# Substitutions in a nanobody against a bacterial HAD-superfamily hydrolase

The target was a bacterial HAD-superfamily hydrolase, subfamily IA, variant 3.

Target sequence: MKAFFFDLDGTLTDSRTGLHDSFRAAIEAIGVMPLGDAELDLFLGTPLPEMFRTLKADISQAGIEAGIDAFRAYYETHGIRQNRAYPGVREMLEALKTRRIPVWVVTSKPQAYAERVIRDLGFADLVTDVVGAGLAELDTKSDLVKRALGEAGVAPGDAVMVGDRRYDVEGAKANGVVAVGVTWGYGTREELESAGCDRLVESVSEFCQIFIDRSIVLRTRTAAAAC

Starting nanobody, numbered sequentially along the chain: EVQLVESGGGLVQPGGSLRLSCTTSTSIGSFLLMGWYRQAPGKQRELVASIFEDGSAYYADSMKGRFTISRDNARNTVFLEMNNLTTEDTAVYYCNAANLPGRGGAQHYWGQGTQVTVSS

In silico complex, binder last:
């Protein structure tokens, strides 16, 4: 194994509040009644056009574009600042860097937004590179994983994709890449299992024990948990 | 194949009430949300009401207070109770079910529609 590919939102960063508020701006613009947090959670990681088509079957292309514009207006000014790394993520990335294992961020978020989030969290020197979507957000996770393999110069068998949604698992499997599903983000255990993840991991600490610190197996798990 | 069958439409006088039903061929718990759309003659189809798996209900602004959407998971049925009907509510009413977007994008399933006519 020569590289880790991580999703951003729901895997490295908790972006729920910023994304929910940006969704609310979009929903208002497309003329759907306000949704609560539980309903908004269901759309985390879903491409905006598909979210809008699901909520409003009669939406026009112009309506979709208005929703995207409203989302981005709010996201660029408020939502993008509402990010927090999950507990243990910084330590995990530092441990990978110490072991000289390359880390790529592979995200459906537009490239420039992803780069800003990574920079604002202080991860720029811990991440080898970022593969994000174009501004049209037409890239599938499969397209992005394929691009990351090419740019990293890594064979599919030498990479691991880590993510919290079925899209991460599906994108990895489409490229012959091992899929690790994490349950600390936005997706459910059932979603990740149904998508066929190769491994399910329930915490950043557990991830570190499995993939980073295999030498501390016995009764010293707390030391490994620090990653 | 997912199939949706509407019933309960008909002729009613202004101020009257109707209850529409939509029965699905699969468990309604398998859908993200279900809802009702309507299309009046010469107009675009429009959302009337939606209901999520957890029972949270959402209505178009013009329908609030007059219409109630509900679900009966045991009978695979979604209902629309319509009160204080006016001639402006005359339309074909369509049941709709939606899943989370899959590999092919957003997926909607439609019934054949049931006619509601409000006439004095």
């Amino acid at each position: 194994m020569k590289a880790f590919f991580f999703d951003l939102d729901g895997t490295l960063t908790d972006s729920r509040t910023g994304l929910h508020d940006s969704f609310r701006a979009a929903i208002e613009a497309i003329g759907v009644m306000p949704l609560g947090d539980a309903e908004l959670d269901l759309f985390l990681g879903t491409p905006l056009p598909e979210m809008f088509r699901t909520l409003k079957a009669d939406i026009s292309q112009a309506g979709i574009e208005a929703g995207i514009d409203a989302f981005r207006a709010y996201y660029e000014t408020h939502g993008i600042r509402q990010n927090r790394a999950y507990p243990g993520v910084r330590e995990m990335l530092e441990a990978l860097k110490t072991r000289r294992i390359p880390v790529w961020v592979v995200t459906s978020k537009p490239q420039a937004y992803a780069e800003r989030v990574i920079r604002d969290l202080g991860f720029a020197d811990l991440v080898t590179d970022v593969v994000g979507a174009g501004l049209a957000e037409l890239d599938t996770k499969s397209d992005l994983v394929k691009r990351a393999l090419g740019e990293a110069g890594v064979a599919p068998g030498d990479a691991v994709m880590v993510g919290d949604r079925r899209y991460d698992v599906e994108g990895a499997k489409a490229n012959g890449v091992v899929a690790v599903g994490v349950t600390w983000g936005y997706g459910t255990r059932e979603e990740l299992e149904s998508a066929g993840c190769d491994r399910l991991v329930e915490s950043v600490s557990e991830f570190c024990q499995i993939f980073i610190d295999r030498s501390i197996v016995l009764r010293t798990r707390t030391a490994a948990a620090a990653c | 194949e997912v199939q949706l069958v509407e019933s309960g439409g008909g002729l009613v006088q202004p101020g009257g009430s109707l209850r529409l039903s939509c029965t699905t061929s699969t468990s309604i718990g398998s859908f993200l949300l279900m809802g009702w759309y309507r299309q009046a003659p010469g107009k675009q189809r429009e959302l009337v009401a939606s209901i999520f798996e957890d029972g949270s209900a959402y209505y178009a602004d013009s329908m609030k207070g007059r219409f109630t959407i509900s679900r009966d998971n045991a009978r695979n049925t979604v209902f629309l109770e319509m009160n204080n009907l006016t001639t402006e509510d005359t339309a074909v009413y369509y049941c709709n079910a939606a899943n989370l977007p899959g590999r092919g994008g957003a997926q909607h399933y439609w019934g054949q529609g049931t006619q509601v006519t409000v006439s004095s």

Every structure and every effect on binding described here was a computational prediction, not an experimental measurement.

## His108Glu

His108Glu, in CDR3, ranked far lower than the starting design. The histidine had hydrogen-bonded to the backbone of target Arg53 and rested against target Thr54 and Ala57. The mutant could not be placed reliably, but a charged glutamate cannot donate a hydrogen bond, which may have mattered.

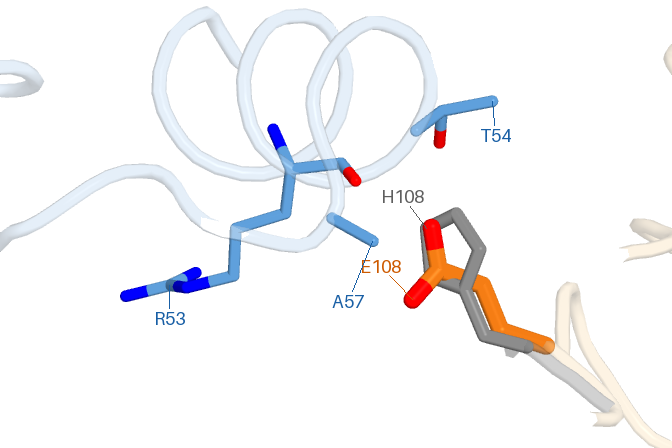
His108Glu overlaid on the earlier pose, with the old side chain gray, the new one orange, and target Arg53, Thr54 and Ala57 blue. The close-ups each come from a single predicted structure, whose polar contacts are dashed; a bond that most other predictions lack is treated as absent in the text.

## Tyr59Leu

Computed binding went up with Tyr59Leu, in CDR2, and this mutant became the incumbent. Both side chains only grazed target Met33, so the contacts did not explain the gain.

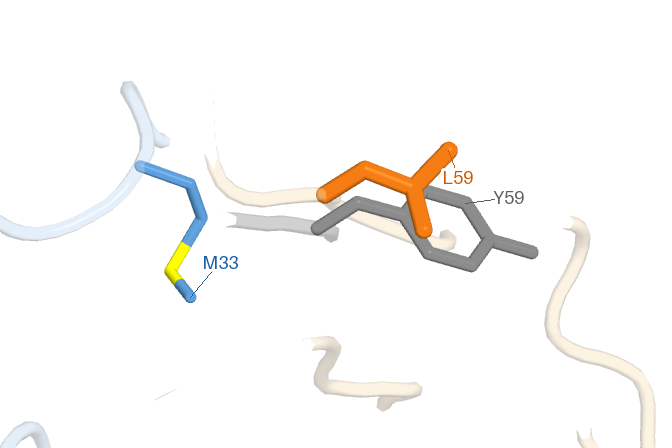
Tyr59Leu beside target Met33.

## Leu33Glu and Leu100Gly

Together, Leu33Glu in CDR1 and Leu100Gly in CDR3 were strongly disfavored by the calculation. Binder Leu33 had brushed target Thr54, while binder Leu100 had packed against target Phe43. No dependable pose emerged. Lost hydrophobic packing, the new charge or a more flexible loop could each have been responsible.

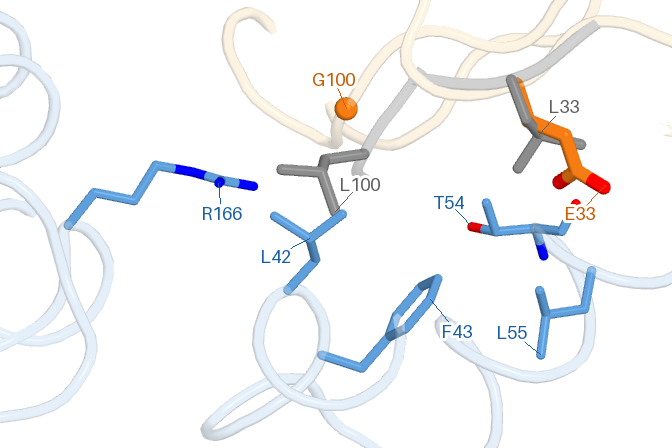
Leu33Glu and Leu100Gly overlaid on the earlier pose, with target Leu42, Phe43, Thr54, Leu55 and Arg166.

## Phe52Tyr

Phe52Tyr, in CDR2, was predicted to weaken binding greatly. The phenylalanine had lain against target Leu35, Glu39 and Leu42, whereas the mutant's placement was uncertain. This largely hydrophobic patch may have lacked room or a suitable partner for the added hydroxyl.

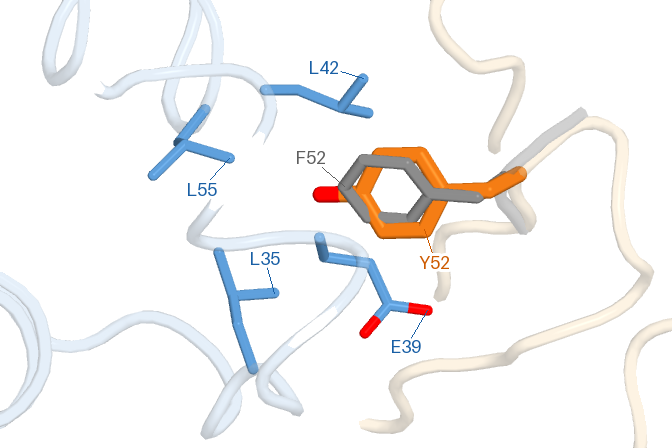
Phe52Tyr overlaid on the earlier pose, with target Leu35, Glu39, Leu42 and Leu55.

## Ala106Gln

Ala106Gln, in CDR3, left computed binding about the same and was not kept. The alanine had packed against target Arg53 and hydrogen-bonded through its backbone to target Glu50. Glutamine made no lasting contact, but neighboring binder Gln107 engaged those same target residues, perhaps compensating as other contacts shifted.

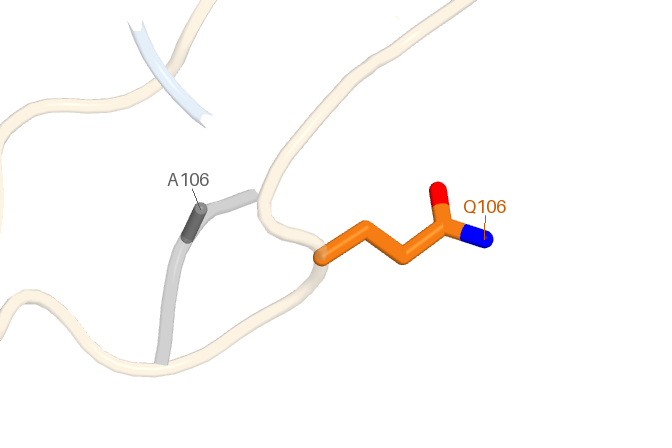
Ala106Gln, with the old binder overlaid on the new pose and no target residue near enough to draw.

## Asp54Ser

Asp54Ser, in CDR2, was predicted to stabilize the complex and joined Tyr59Leu in the incumbent. The aspartate had held a negative charge close to target Glu39, and serine hydrogen-bonded to that carboxylate instead. Trading repulsion for attraction probably explained the gain, even though binder Leu32 lost its packing against target Phe43.

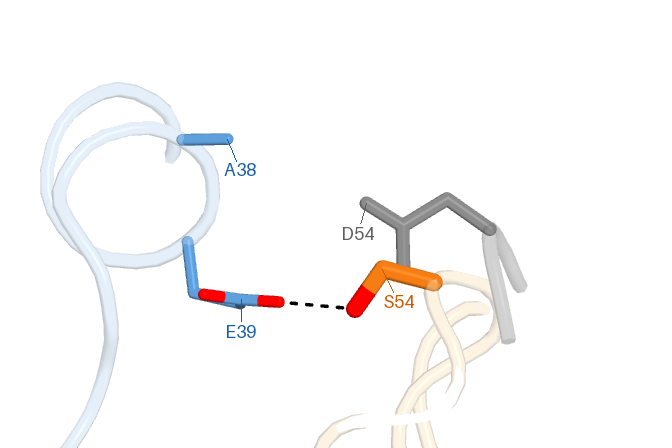
Asp54Ser beside target Ala38 and Glu39.

## Ser50Phe and Tyr58Met

The CDR2 pair Ser50Phe and Tyr58Met ranked about level with the incumbent, which stayed. Where serine had scarcely reached target Met33, phenylalanine packed against target Val32, Leu35 and Leu55. Methionine kept the tyrosine's contact with target Met33, but lost its packing against target Val32 and its hydrogen bond to the backbone of target Gly31. Binder Leu33 and Phe52 also lost touch with target Leu55, so gains and losses may have canceled.

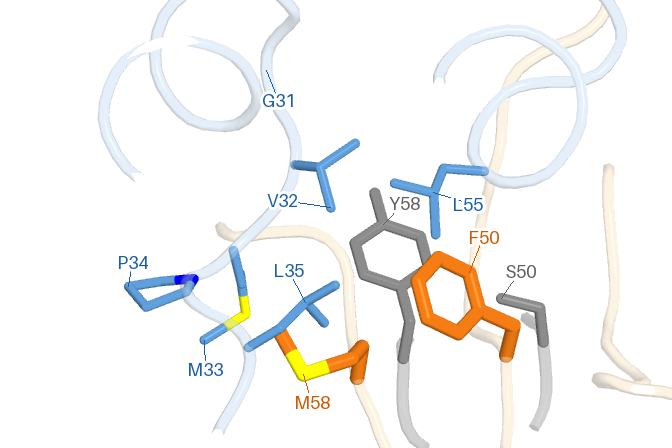
Ser50Phe and Tyr58Met with target Gly31 through Leu35, and Leu55.

## Tyr58Gln

With Tyr58Gln, computed binding hardly moved, and the incumbent stood. Glutamine gave up the contacts with target Gly31 and Val32, but still packed against target Met33 and now hydrogen-bonded to its backbone. An aromatic ring therefore seemed dispensable here.

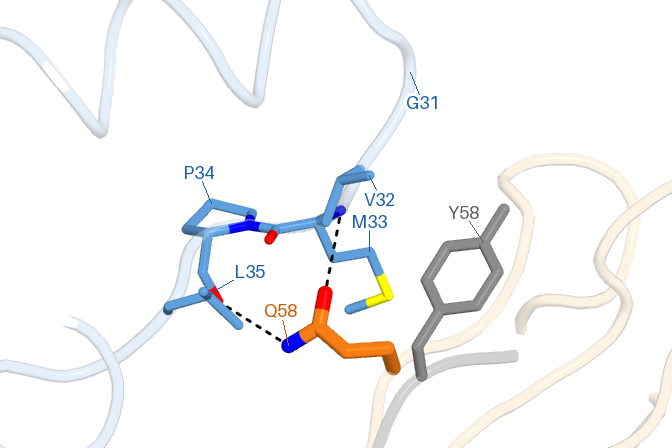
Tyr58Gln alongside target Gly31 through Leu35.

## His108Gln

His108Gln ranked lower than the incumbent. Glutamine preserved the hydrogen bond to the backbone of target Arg53, but lost the one to target Thr54 and the packing against Thr54 and Ala57. The salt bridge from binder Arg45 to target Asp58 also went, as did binder Ala106's contacts with target Glu50 and Arg53. Taken with His108Glu, this suggested that the ring's shape mattered alongside its hydrogen bonding.

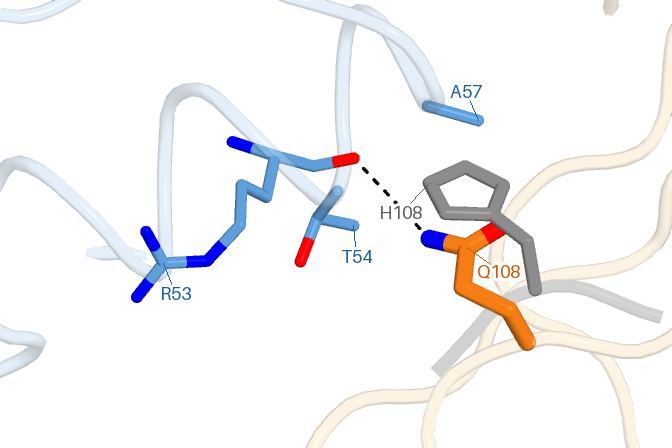
His108Gln near target Arg53, Thr54 and Ala57.

## Ser56Asn

The calculation was essentially indifferent to Ser56Asn, in CDR2, which was not adopted. A hydrogen bond to target Glu39 gave way to one with the backbone of target Pro34, apparently an even exchange.

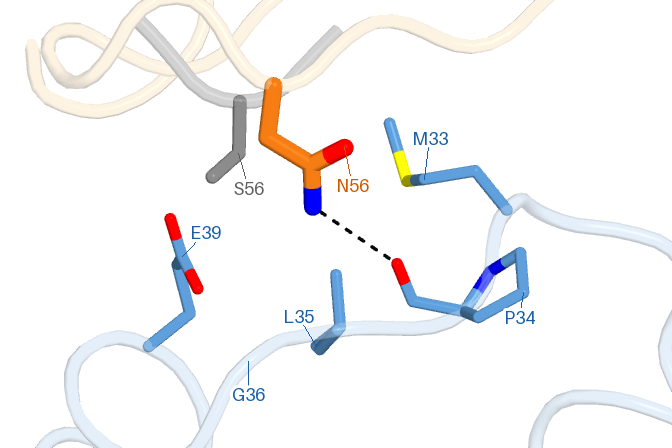
Ser56Asn with target Met33 through Gly36, and Glu39.

## Ser56Val and Gly102Val

Combining Ser56Val in CDR2 with Gly102Val in CDR3 produced no clear change in rank, so neither was retained. Binder Val56 packed against target Glu39 in place of serine's hydrogen bond, and binder Val102 leaned on target Arg166, which glycine had only skimmed. The added packing may have offset the lost bond, though nearby contacts also rearranged.

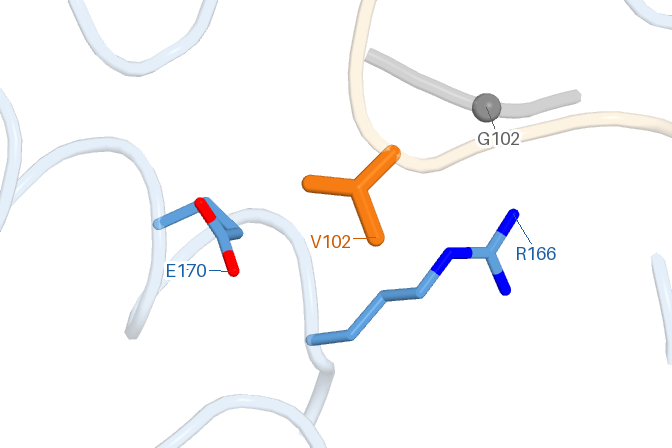
Gly102Val near target Arg166 and Glu170.

## Ser50Asp and Ser56Arg

With Ser50Asp and Ser56Arg, computed binding went down. Arginine replaced serine's hydrogen bond to target Glu39 with a salt bridge. Aspartate, however, pressed against hydrophobic target Met33, and binder Leu33 lost contact with target Leu55. Placing a carboxylate in nonpolar surroundings plausibly cost more than the salt bridge returned, but neither substitution was tested alone.

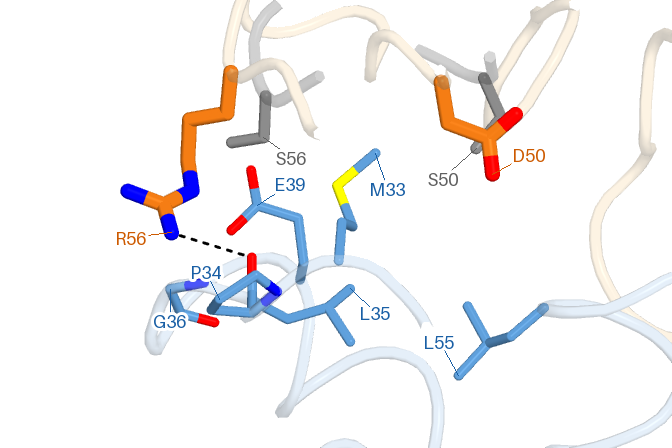
Ser50Asp and Ser56Arg with target Met33 through Gly36, Glu39 and Leu55.

## Tyr58Phe and Gly102Asn

The mutant carrying Tyr58Phe and Gly102Asn ranked higher and became the incumbent. Without its hydroxyl, the ring lost the hydrogen bond to target Gly31 and left Met33, settling against target Val32, Leu35 and Leu55. Binder Asn102 only brushed target Arg166, Tyr167 and Glu170. Among other shifts, binder Leu32 regained target Phe43, and binder Leu33 switched from target Leu55 to Thr54. Better hydrophobic packing was a plausible cause, although the effects of the two substitutions could not be separated.

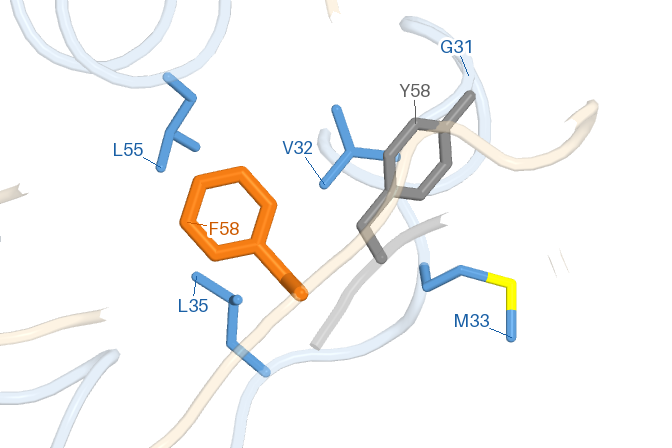
Tyr58Phe with target Gly31, Val32, Met33, Leu35 and Leu55.

## Leu33Phe

Leu33Phe was predicted to destabilize the complex severely. The larger side chain kept leucine's contact with target Thr54 and also reached target Leu55. However, binder Phe52 lost target Phe43, and binder Asp61 lost its hydrogen bonds to the backbones of target Gly31 and Met33. The extra bulk may have disturbed the fit elsewhere.

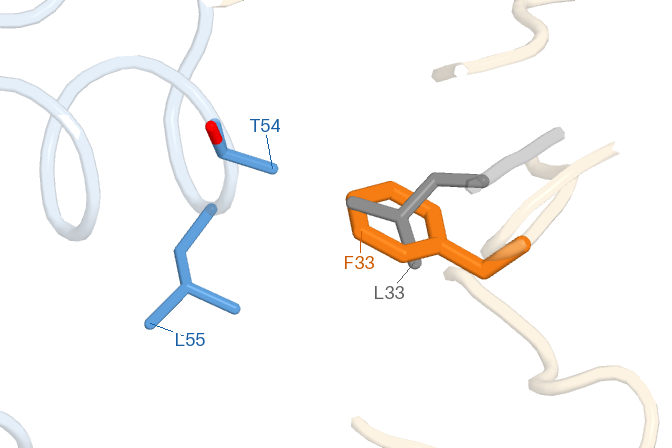
Leu33Phe beside target Thr54 and Leu55.

## Tyr59Leu, Asp54Ser, Tyr58Phe and Gly102Asn together

The best design carried these four substitutions and ranked far higher than the starting nanobody. Its interface was predicted with moderate confidence.

Final sequence: EVQLVESGGGLVQPGGSLRLSCTTSTSIGSFLLMGWYRQAPGKQRELVASIFESGSAFLADSMKGRFTISRDNARNTVFLEMNNLTTEDTAVYYCNAANLPNRGGAQHYWGQGTQVTVSS

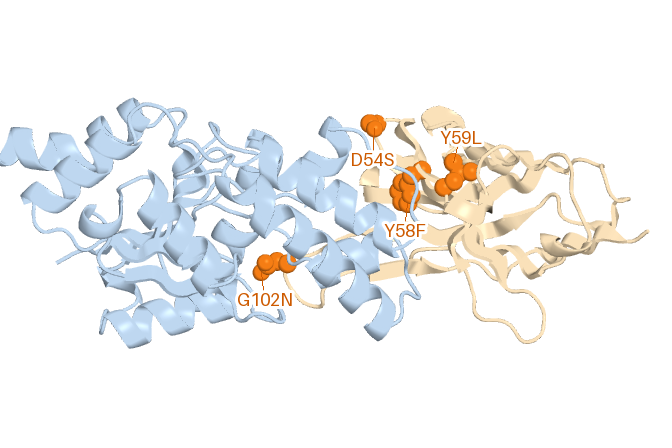
The whole final complex, with the target pale blue, the binder pale orange and the substituted side chains as orange spheres.

## What the predictions favored

The predictions favored nonpolar rings at binder positions 52 and 58, covering target Val32, Leu35, Leu42, Phe43 and Leu55, with position 58 the more tolerant. Leucine was preferred to tyrosine at 59, beside target Met33. Near target Glu39, a neutral hydrogen-bond donor suited binder position 54, while 56 accepted some variation.

Binder His108 remained the best choice tried against target Arg53, Thr54 and Ala57. Supporting contacts came from binder Leu32 and Leu100 on target Phe43, Ala106 on target Glu50, framework Tyr37 and Trp110 on target Ala57, Arg45 on target Asp58, and Asp61 on target Gly31 and Met33.

The calculations argued against aspartate at binder position 54, an added hydroxyl at 52, a bulky ring at 33, and glutamate or glutamine at 108. Acidic residues at 33 or 50 and glycine at 100 were also suspect, though tested only in double mutants.